The target is a DUF1934 family protein from Erysipelotrichaceae.

Target sequence (residues cited without a prefix): MTPFIVLKDLTNDEVVYEGEGTIRTQGGLQVIEFGGKDGAFRYSFDDRHCEITSRQEVTVHLNVGLDPVSHGWIDTPYGRIDVETFTKKYEIQNNVVEVAYTLSLHGNEQLFHFKLEIQEKE

Starting antibody Fv (heavy chain H: and light chain L:, each numbered sequentially): VH: QVQLVQSGSELKKPGASVKVSCKASGYTFTKHGMNWVRQAPGQGLEWMGWIDTKTGKPTYAQGFTGRFVFSLDTSVSTAYLQISSLKAEDTAVYYCARQAEIPLDKLFSIHVMDVWGQGTTVTVSS VL: DIQMTQSPSTLSASVGDRVTITCRASQSYSLLLAWYQQKPGKAPKLLIYKLNTLQSGVPSRFSGSGSGTEFTLTISSLQPDDFATYYCQQDLFYSFTFGQGTKLEIK

The two are predicted to dock like this:
């Protein structure tokens, strides 16, 4: 199966990925990987929780979902940066996963809002 | 060429107000936040806060949440710093500095101040 | 709440010397570290970001390094144009913290 994946950054109003990906079920979770030959993005989720991994110059690992307070981290060549996550929106509808959350470090926040659309066209 | 040009030096008495302008050119103004940095005579750099030029939302560093107001006029690509109820200790050079985003991942960026204005000297004397 | 402490406060050196300026952070976020150069009467300039990446136009005699909570700026062969004050800075999600500065005086 070769679904088409669109990831949009709704904060900056831009498409951050558009192309093929993979979808599988693993231990009751949907796992979507996309963003190149090494699977630069991974969403592992059910109706209550989503683990997001993104791997580029650094690796970002986030926990978001209906339980709004959680933990994330950024793995860098120089060590790990631990962050807190606070989920503001977690919605799954019609092959769309929409997540809004903040990352917090030392009381300073960044807001993120992404929309992952899965087009299963065969 | 990316450039920040600030308004000229100001000489003020205690209790007065001042509004420093920072006009940007050579880039899309709303794609970069604007920082304000203070440097008192003989002292180091002190970050005052920033304003999100897309939303107009200011964030102030601790100690700058009262008499200091950041604002924008996006129609002329200009950021403003207003200081009210001036005190002698407000005597400093005030810089605007463009915030540049350096993405390390689609979900994580770092930020630097890559372009600076020339500075505006505000002198507060009795 | 992050504190950045530079040493020395003032450094005197001769043209051609290897110069090292140290910055210590109360918490370690190496990838978030930048260095700025400020010449007398001028605005600061970004010199190094991401710990060790040179900004465009910065001479290769400048380098950055560090591990743990200690970071260094090195000038491999000091030039007359390098007379300036140097600041380290850490980005904490749009909250910037500067070191107090190191003044480099050329003999």
């Amino acid at each position: 199966m070769t679904p088409f994946i669109v990831l949009k950054d709704l904060t900056n109003d831009e498409v951050v990925y558009e192309g093929e990906g993979t979808i599988r079920t693993q231990g009751g979770l949907q796992v979507i990987e996309f963003g190149g030959k090494d699977g630069a993005f991974r969403y592992s989720f059910d109706d209550r929780h989503c683990e997001i991994t993104s791997r580029q110059e650094v690796t970002v690992h986030l926990n978001v979902g209906l339980d709004p307070v959680s933990h994330g981290w950024i793995d860098t060549p120089y060590g790990r940066i631990d962050v807190e996550t606070f989920t503001k929106k977690y919605e799954i509808q019609n092959n769309v996963v929409e997540v809004a959350y903040t990352l917090s470090l030392h009381g300073n926040e960044q807001l993120f809002h992404f929309k992952l659309e899965i087009q299963e066209k065969e | 060429q990316v450039q920040l040009v600030q308004s000229g030096s100001e000489l003020k008495k205690p209790g007065a107000s001042v509004k420093v302008s920072c006009k940007a050119s050579g880039y899309t103004f709303t794609k970069h936040g604007m920082n304000w940095v203070r440097q008192a005579p003989g002292q180091g750099l002190e970050w005052m806060g920033w304003i999100d030029t897309k939303t107009g939302k200011p964030t102030y560093a601790q100690g700058f949440t009262g008499r200091f107001v950041f604002s924008l006029d996006t129609s002329v690509s200009t950021a403003y710093l207003q200081i009210s109820s001036l005190k002698a200790e407000d005597t400093a050079v005030y810089y605007c500095a463009r915030q540049a985003e350096i993405p390390l991942d689609k979900l994580f960026s770092i930020h630097v101040m890559d372009v600076w204005g020339q500075g505006t000297t505000v002198t507060v004397s009795s | 709440d992050i504190q950045m402490t530079q040493s020395p406060s003032t450094l005197s050196a001769s043209v051609g010397d290897r110069v090292t300026i140290t910055c210590r952070a109360s918490q370690s976020y190496s990838l978030l570290l930048a260095w700025y150069q400020q010449k007398p009467g001028k605005a600061p300039k970004l010199l190094i970001y991401k710990l060790n990446t040179l900004q465009s136009g910065v001479p290769s005699r400048f380098s950055g390094s560090g591990s743990g909570t200690e970071f260094t700026l090195t000038i491999s062969s000091l030039q007359p144009d390098d007379f300036a004050t140097y600041y380290c800075q850490q980005d904490l999600f749009y909250s910037f913290t500067f070191g107090q500065g190191t003044k480099l005086e050329i003999k």

All structures and binding effects here are predicted by computation; none has been measured.

## Round 1

What happens when the starting design receives H:P103->Q, H:K106->R and L:L92->I? The predicted effect is positive, and all three replacements enter the reference, the best design so far.

In CDR-H3, H:Q103 grazes Q56, where proline made no steady contact. H:R106 keeps lysine's packing on V16 and F41 and its backbone hydrogen bond to Q56, and adds packing on Q56. In CDR-L3, L:I92 trades a backbone bond to N108 for packing on L105 and H106. The extra packing may help, but no single replacement can take the credit.

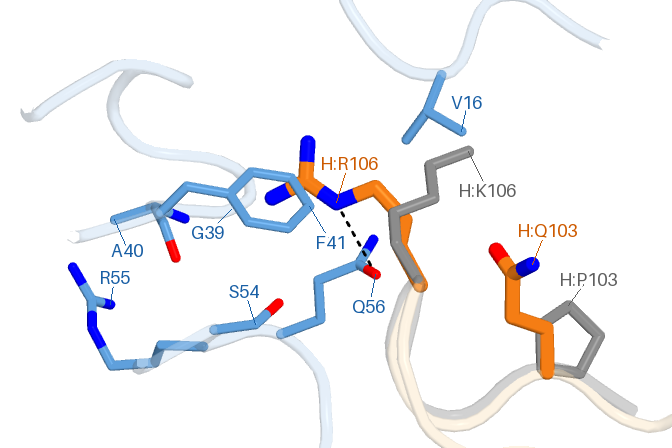
H:K106->R and H:P103->Q near V16, F41 and Q56, with old side chains gray, new ones orange and target residues blue. Dashes in these pictures mark polar contacts in a single prediction; the text counts only contacts that most of the models share.

## Round 2

How do H:R106->Y and L:K50->N fare together? They are disfavored by the calculation.

Tyrosine preserves arginine's contacts, but neutral L:N50 in CDR-L2 cannot keep lysine's salt bridge to E57. L:Y29 also loses its packing on I81 and L105 and its hydrogen bond to H106. These light-chain losses are the likelier cause.

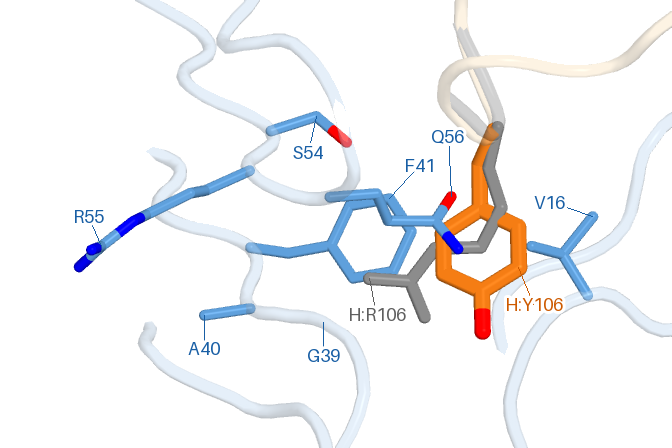
H:R106->Y beside V16, F41 and Q56.

## Round 3

What about H:L104->Y, L:L31->G and L:S95->A? The set is predicted to be severely damaging.

H:L104 pairs backbone to backbone with E57 and V58; tyrosine keeps only the E57 bond, though it packs on both. Glycine gives up L:L31's packing on the target loop at T76 and Y78. L:A95 settles against N108, apparently too little compensation.

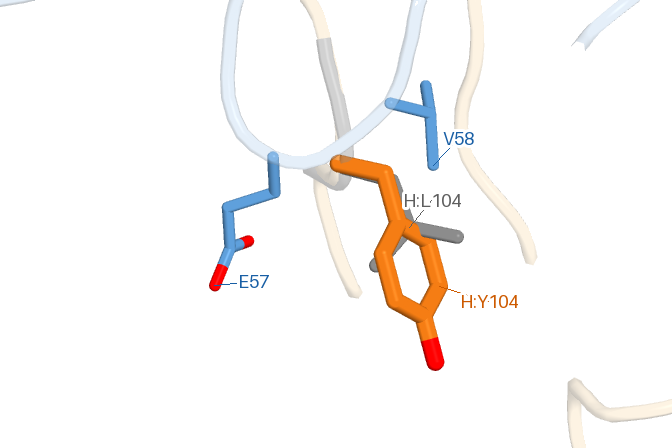
H:L104->Y beside E57 and V58.

## Round 4

Where do H:L104->F and L:Y29->T lead? To a design far inferior by the score.

This ring also loses the V58 backbone bond, and neighboring H:D105 again loses its bond to Q56. In CDR-L1, threonine seems too short to replace L:Y29, which packed on I81, L105 and H106 and hydrogen-bonded to H106.

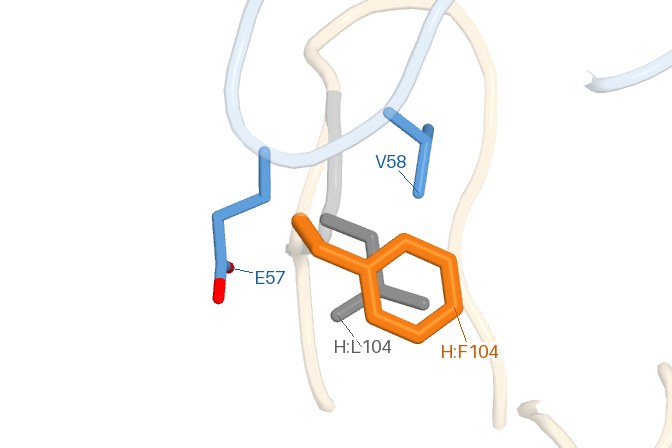
H:L104->F beside E57 and V58.

## Round 5

Suppose we try H:L104->V, L:L51->V and L:F93->S? The calculation strongly disfavors them.

H:V104 still packs on V58 but loses both backbone bonds, while L:V51 stays against Y78. L:F93 covered V83, L103, S104, L105, N108 and E109; small, polar serine only brushes L105 and N108. Two anchors probably weaken at once.

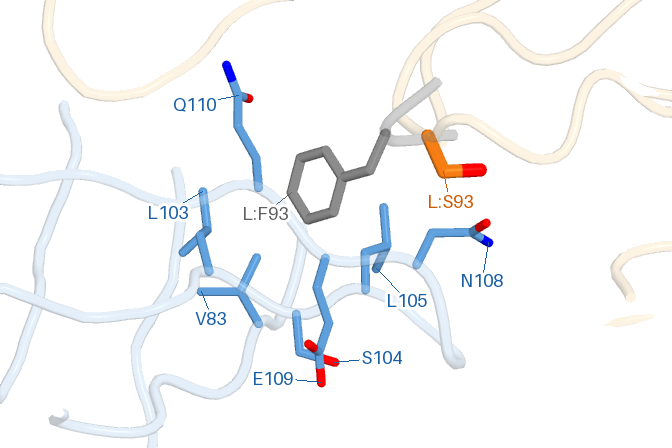
L:F93->S near L103, L105 and N108.

## Round 6

What follows from H:D105->E with L:K50->N? The predicted effect is strongly negative.

Glutamate keeps aspartate's hydrogen bond to S54 but not the one to the Q56 backbone, and H:L104 loses both backbone bonds. The extra methylene may push the loop out of register. The E57 salt bridge also disappears, so blame cannot be apportioned.

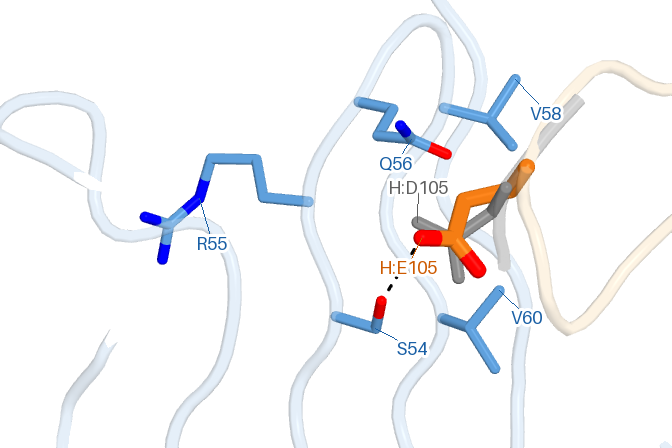
H:D105->E among S54, Q56, V58 and V60.

## Round 7

How does the interface respond to H:L107->N and L:L51->M? They are predicted to be tolerated, with little net change, so the reference stays.

H:L107 packed on F41, S54, V60 and F114. Asparagine instead hydrogen-bonds to S54 and Y101 while packing on V60, L62 and Y101: this largely nonpolar site offers two hydroxyls to an amide. L:M51 contacts Y78 as leucine did, although L:L31 loses that contact.

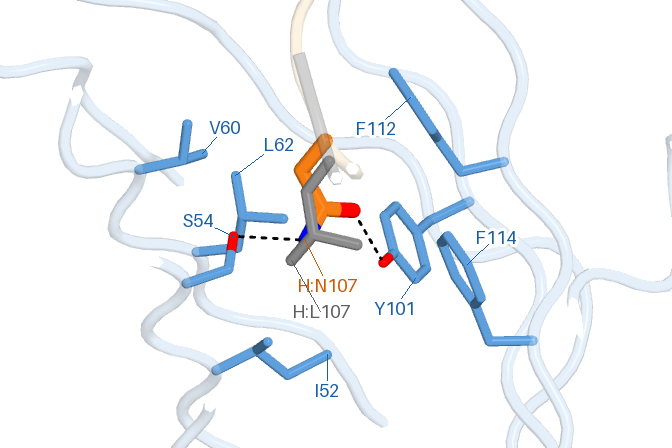
H:L107->N near S54, V60, L62 and Y101.

## Round 8

And H:D105->M with L:F93->Y? This pair is far inferior by the score.

The complex cannot be modelled reliably, so the new contacts are unknown. Methionine lacks the oxygens that bonded to S54 and Q56, and tyrosine adds a hydroxyl to a closely packed ring. Either could be responsible.

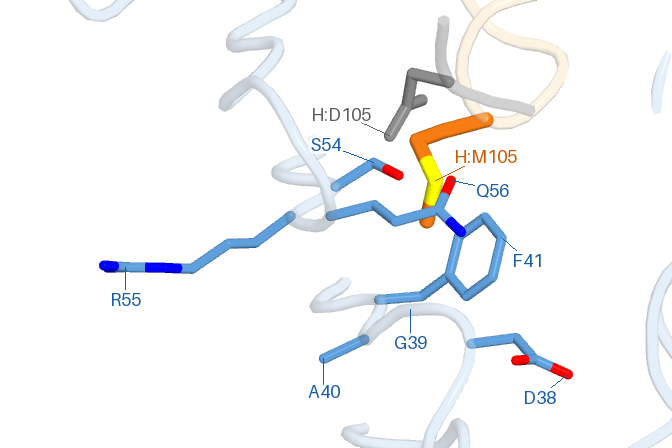
H:D105->M with S54, R55 and Q56.

## Round 9

What do H:F108->D and L:S30->L do? They are predicted to be highly damaging.

Again, no trustworthy binding arrangement emerges. H:F108 rested on I74, and L:S30 on Y78. Placing a charge against nonpolar I74 is plausibly costly, though leucine's bulk could matter too.

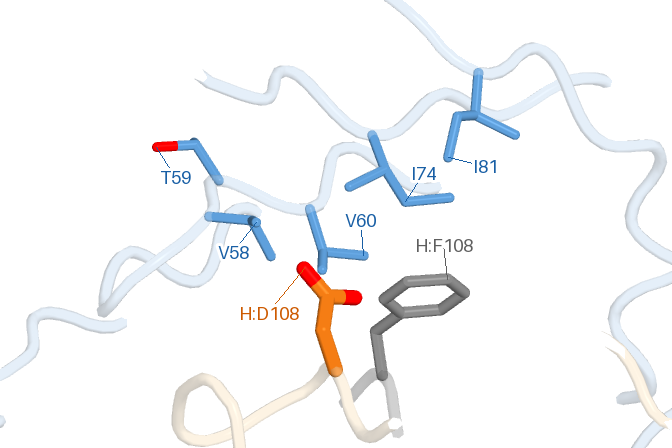
H:F108->D near V58, I74 and I81, with the variant overlaid on the earlier design's pose.

## Round 10

What is the verdict on H:D105->S with L:F93->R? The predicted effect is negative.

Serine retains the S54 hydrogen bond but loses aspartate's packing and its bond to Q56. Arginine packs on N108 and Q110 and bonds to Q110, yet leaves V83, L103 and L105. One new polar contact seems a poor exchange for these losses.

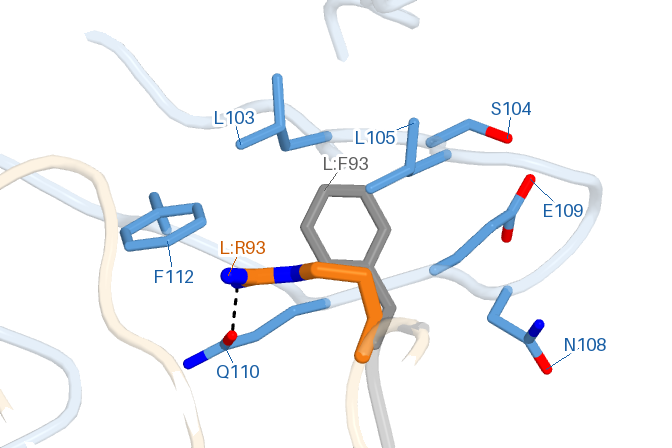
L:F93->R near L103, N108 and Q110.

## Round 11

What if H:A100->N accompanies H:L107->N? The pair is predicted to be advantageous and joins the reference.

H:N107 again bonds to S54 and Y101. Nearby, H:R106 gains a salt bridge to E14, and H:S109 a backbone bond to Q110. Position H:100 makes no steady target contact before or after, so any contribution is presumably indirect. Round 7 had a different companion replacement, and neither round isolates H:N107.

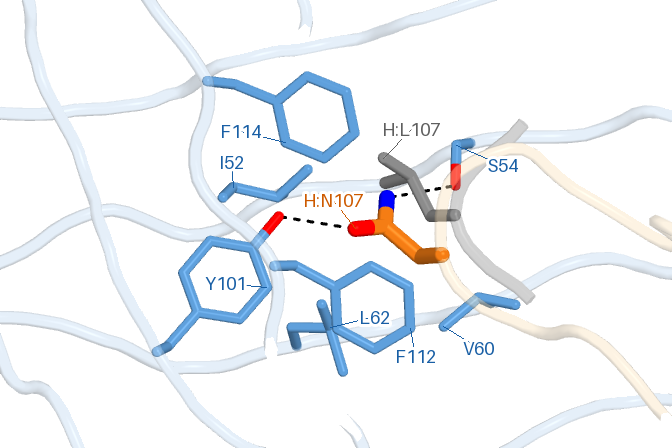
H:L107->N with S54, L62 and Y101.

## Round 12

How do H:D105->N and H:R106->Y compare with the updated reference? They are about level by the score and are not kept.

H:N105 keeps the S54 bond, but its bonds to the target backbone shift from R55 and Q56 to S54 and V58; H:N107 loses its own S54 bond. H:Y106 exchanges the E14 salt bridge for packing on Q56 and F114. Charge therefore appears dispensable at these positions when other contacts compensate.

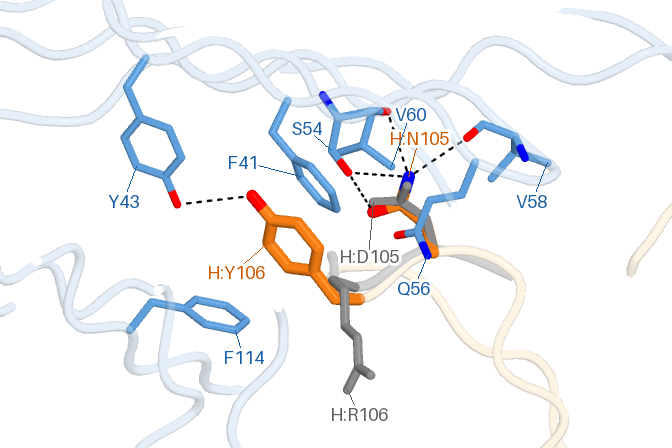
H:R106->Y and H:D105->N near F41, S54, Q56 and F114.

## Round 13

What comes of H:L104->I with H:F108->W? The calculation disfavors them by a wide margin.

Tryptophan extends the packing from I74 to V58 and I81. But isoleucine, branched near the backbone like valine, loses both backbone bonds to E57 and V58, and H:D105 loses its bonds to R55 and Q56. Disturbed loop geometry probably outweighs the added packing.

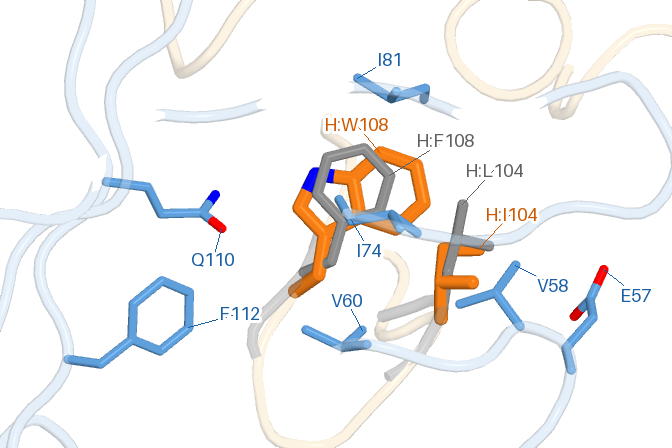
H:F108->W and H:L104->I near E57, V58, I74 and I81.

## Round 14

What happens with H:N107->L and L:F93->L? The predicted effect is sharply negative.

H:L107 packs on S54, V60 and F114 but cannot make the amide's hydrogen bonds. L:L93 reaches only S104 and L105, a fraction of the ring's footprint. Since leucine at H:107 served earlier references, losing the ring may be the larger cost.

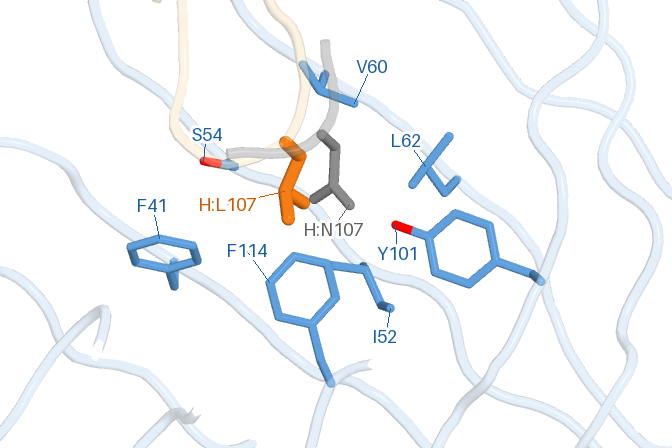
H:N107->L among S54, V60, Y101 and F114.

## Round 15

Where do L:L51->G and L:S95->L leave us? With a design inferior by the score.

Glycine all but loses the packing on Y78, while L:L95 merely skims H106 and N108. L:I92's backbone bond to N108, present in the current reference, also goes, as does L:Y94's packing on Q110. The added bulk seems to disturb its neighbors without gaining much.

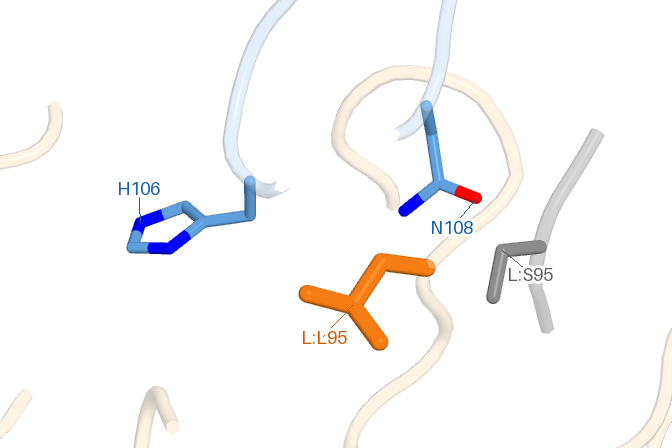
L:S95->L beside H106 and N108.

## Round 16

How about L:S30->P with L:D91->E? They are favored by the calculation, and both pass into the reference.

Proline packs on Y78 as serine did, and position L:91 makes no steady target contact in either form. L:Y94 gains a hydrogen bond to Q110 and L:S95 packs on N108, while H:S109 loses its Q110 bond. Proline might stiffen CDR-L1, but the replaced residues' own contacts do not explain the gain.

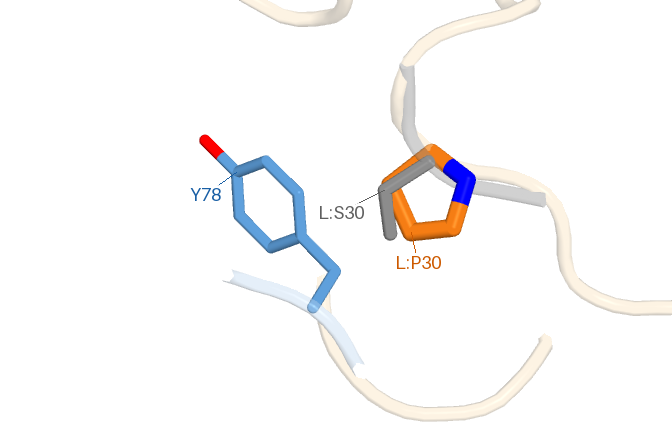
L:S30->P beside Y78.

## Round 17

What do H:N107->M and L:I92->N bring? They are predicted to be damaging.

Methionine packs on F41, I52, S54, V60 and F114 but forfeits the bonds to S54 and Y101. L:N92 gains a bond to the L105 backbone while leaving H106, and H:Q103 loses a bond to Q56. Broader packing at H:107 apparently does not offset these losses.

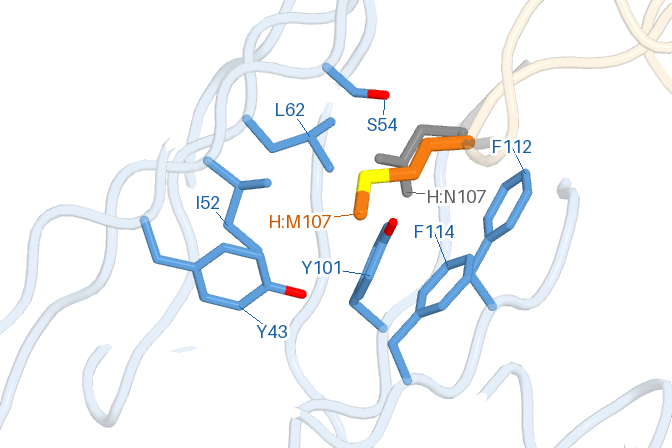
H:N107->M near I52, S54, Y101 and F114.

## What this target wants

The best design comes from round 16 and is far superior to the start by the score. It carries H:A100->N, H:P103->Q, H:K106->R, H:L107->N, L:S30->P, L:D91->E and L:L92->I.

Its sequence: VH: QVQLVQSGSELKKPGASVKVSCKASGYTFTKHGMNWVRQAPGQGLEWMGWIDTKTGKPTYAQGFTGRFVFSLDTSVSTAYLQISSLKAEDTAVYYCARQNEIQLDRNFSIHVMDVWGQGTTVTVSS VL: DIQMTQSPSTLSASVGDRVTITCRASQSYPLLLAWYQQKPGKAPKLLIYKLNTLQSGVPSRFSGSGSGTEFTLTISSLQPDDFATYYCQQEIFYSFTFGQGTKLEIK

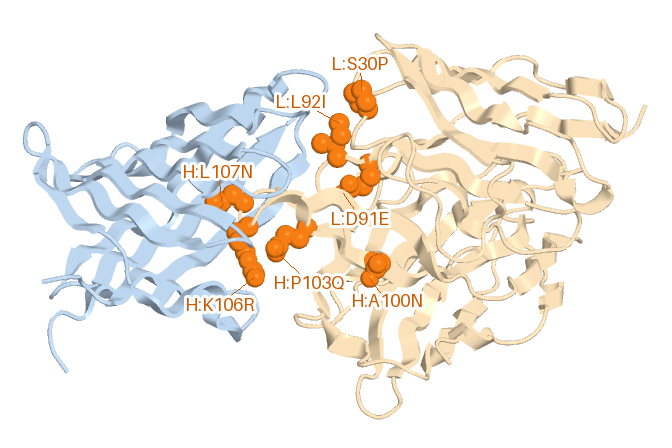
The final complex, with target pale blue, binder pale orange and side chains that differ from the start as orange spheres.

In CDR-H3, the predictions favor leucine at H:104, with its backbone paired to E57 and V58, and a short hydrogen-bonding aspartate or asparagine at H:105 beside S54. H:106 suits arginine, or possibly tyrosine, against V16 and F41. They also favor an amide at H:107 linking S54 and Y101, and phenylalanine at H:108 on I74.

In the light chain, they favor tyrosine at L:29 and isoleucine at L:92 around L105 and H106, phenylalanine at L:93 across L103 to Q110, lysine at L:50 facing E57, and nonpolar side chains at L:30, L:31 and L:51 around Y78.

The calculations disfavor designs with rings or beta-branching at H:104, longer side chains at H:105, aspartate against I74, glycine beside Y78, or any tested substitute for L:F93. Because replacements always come in groups, each preference remains an inference.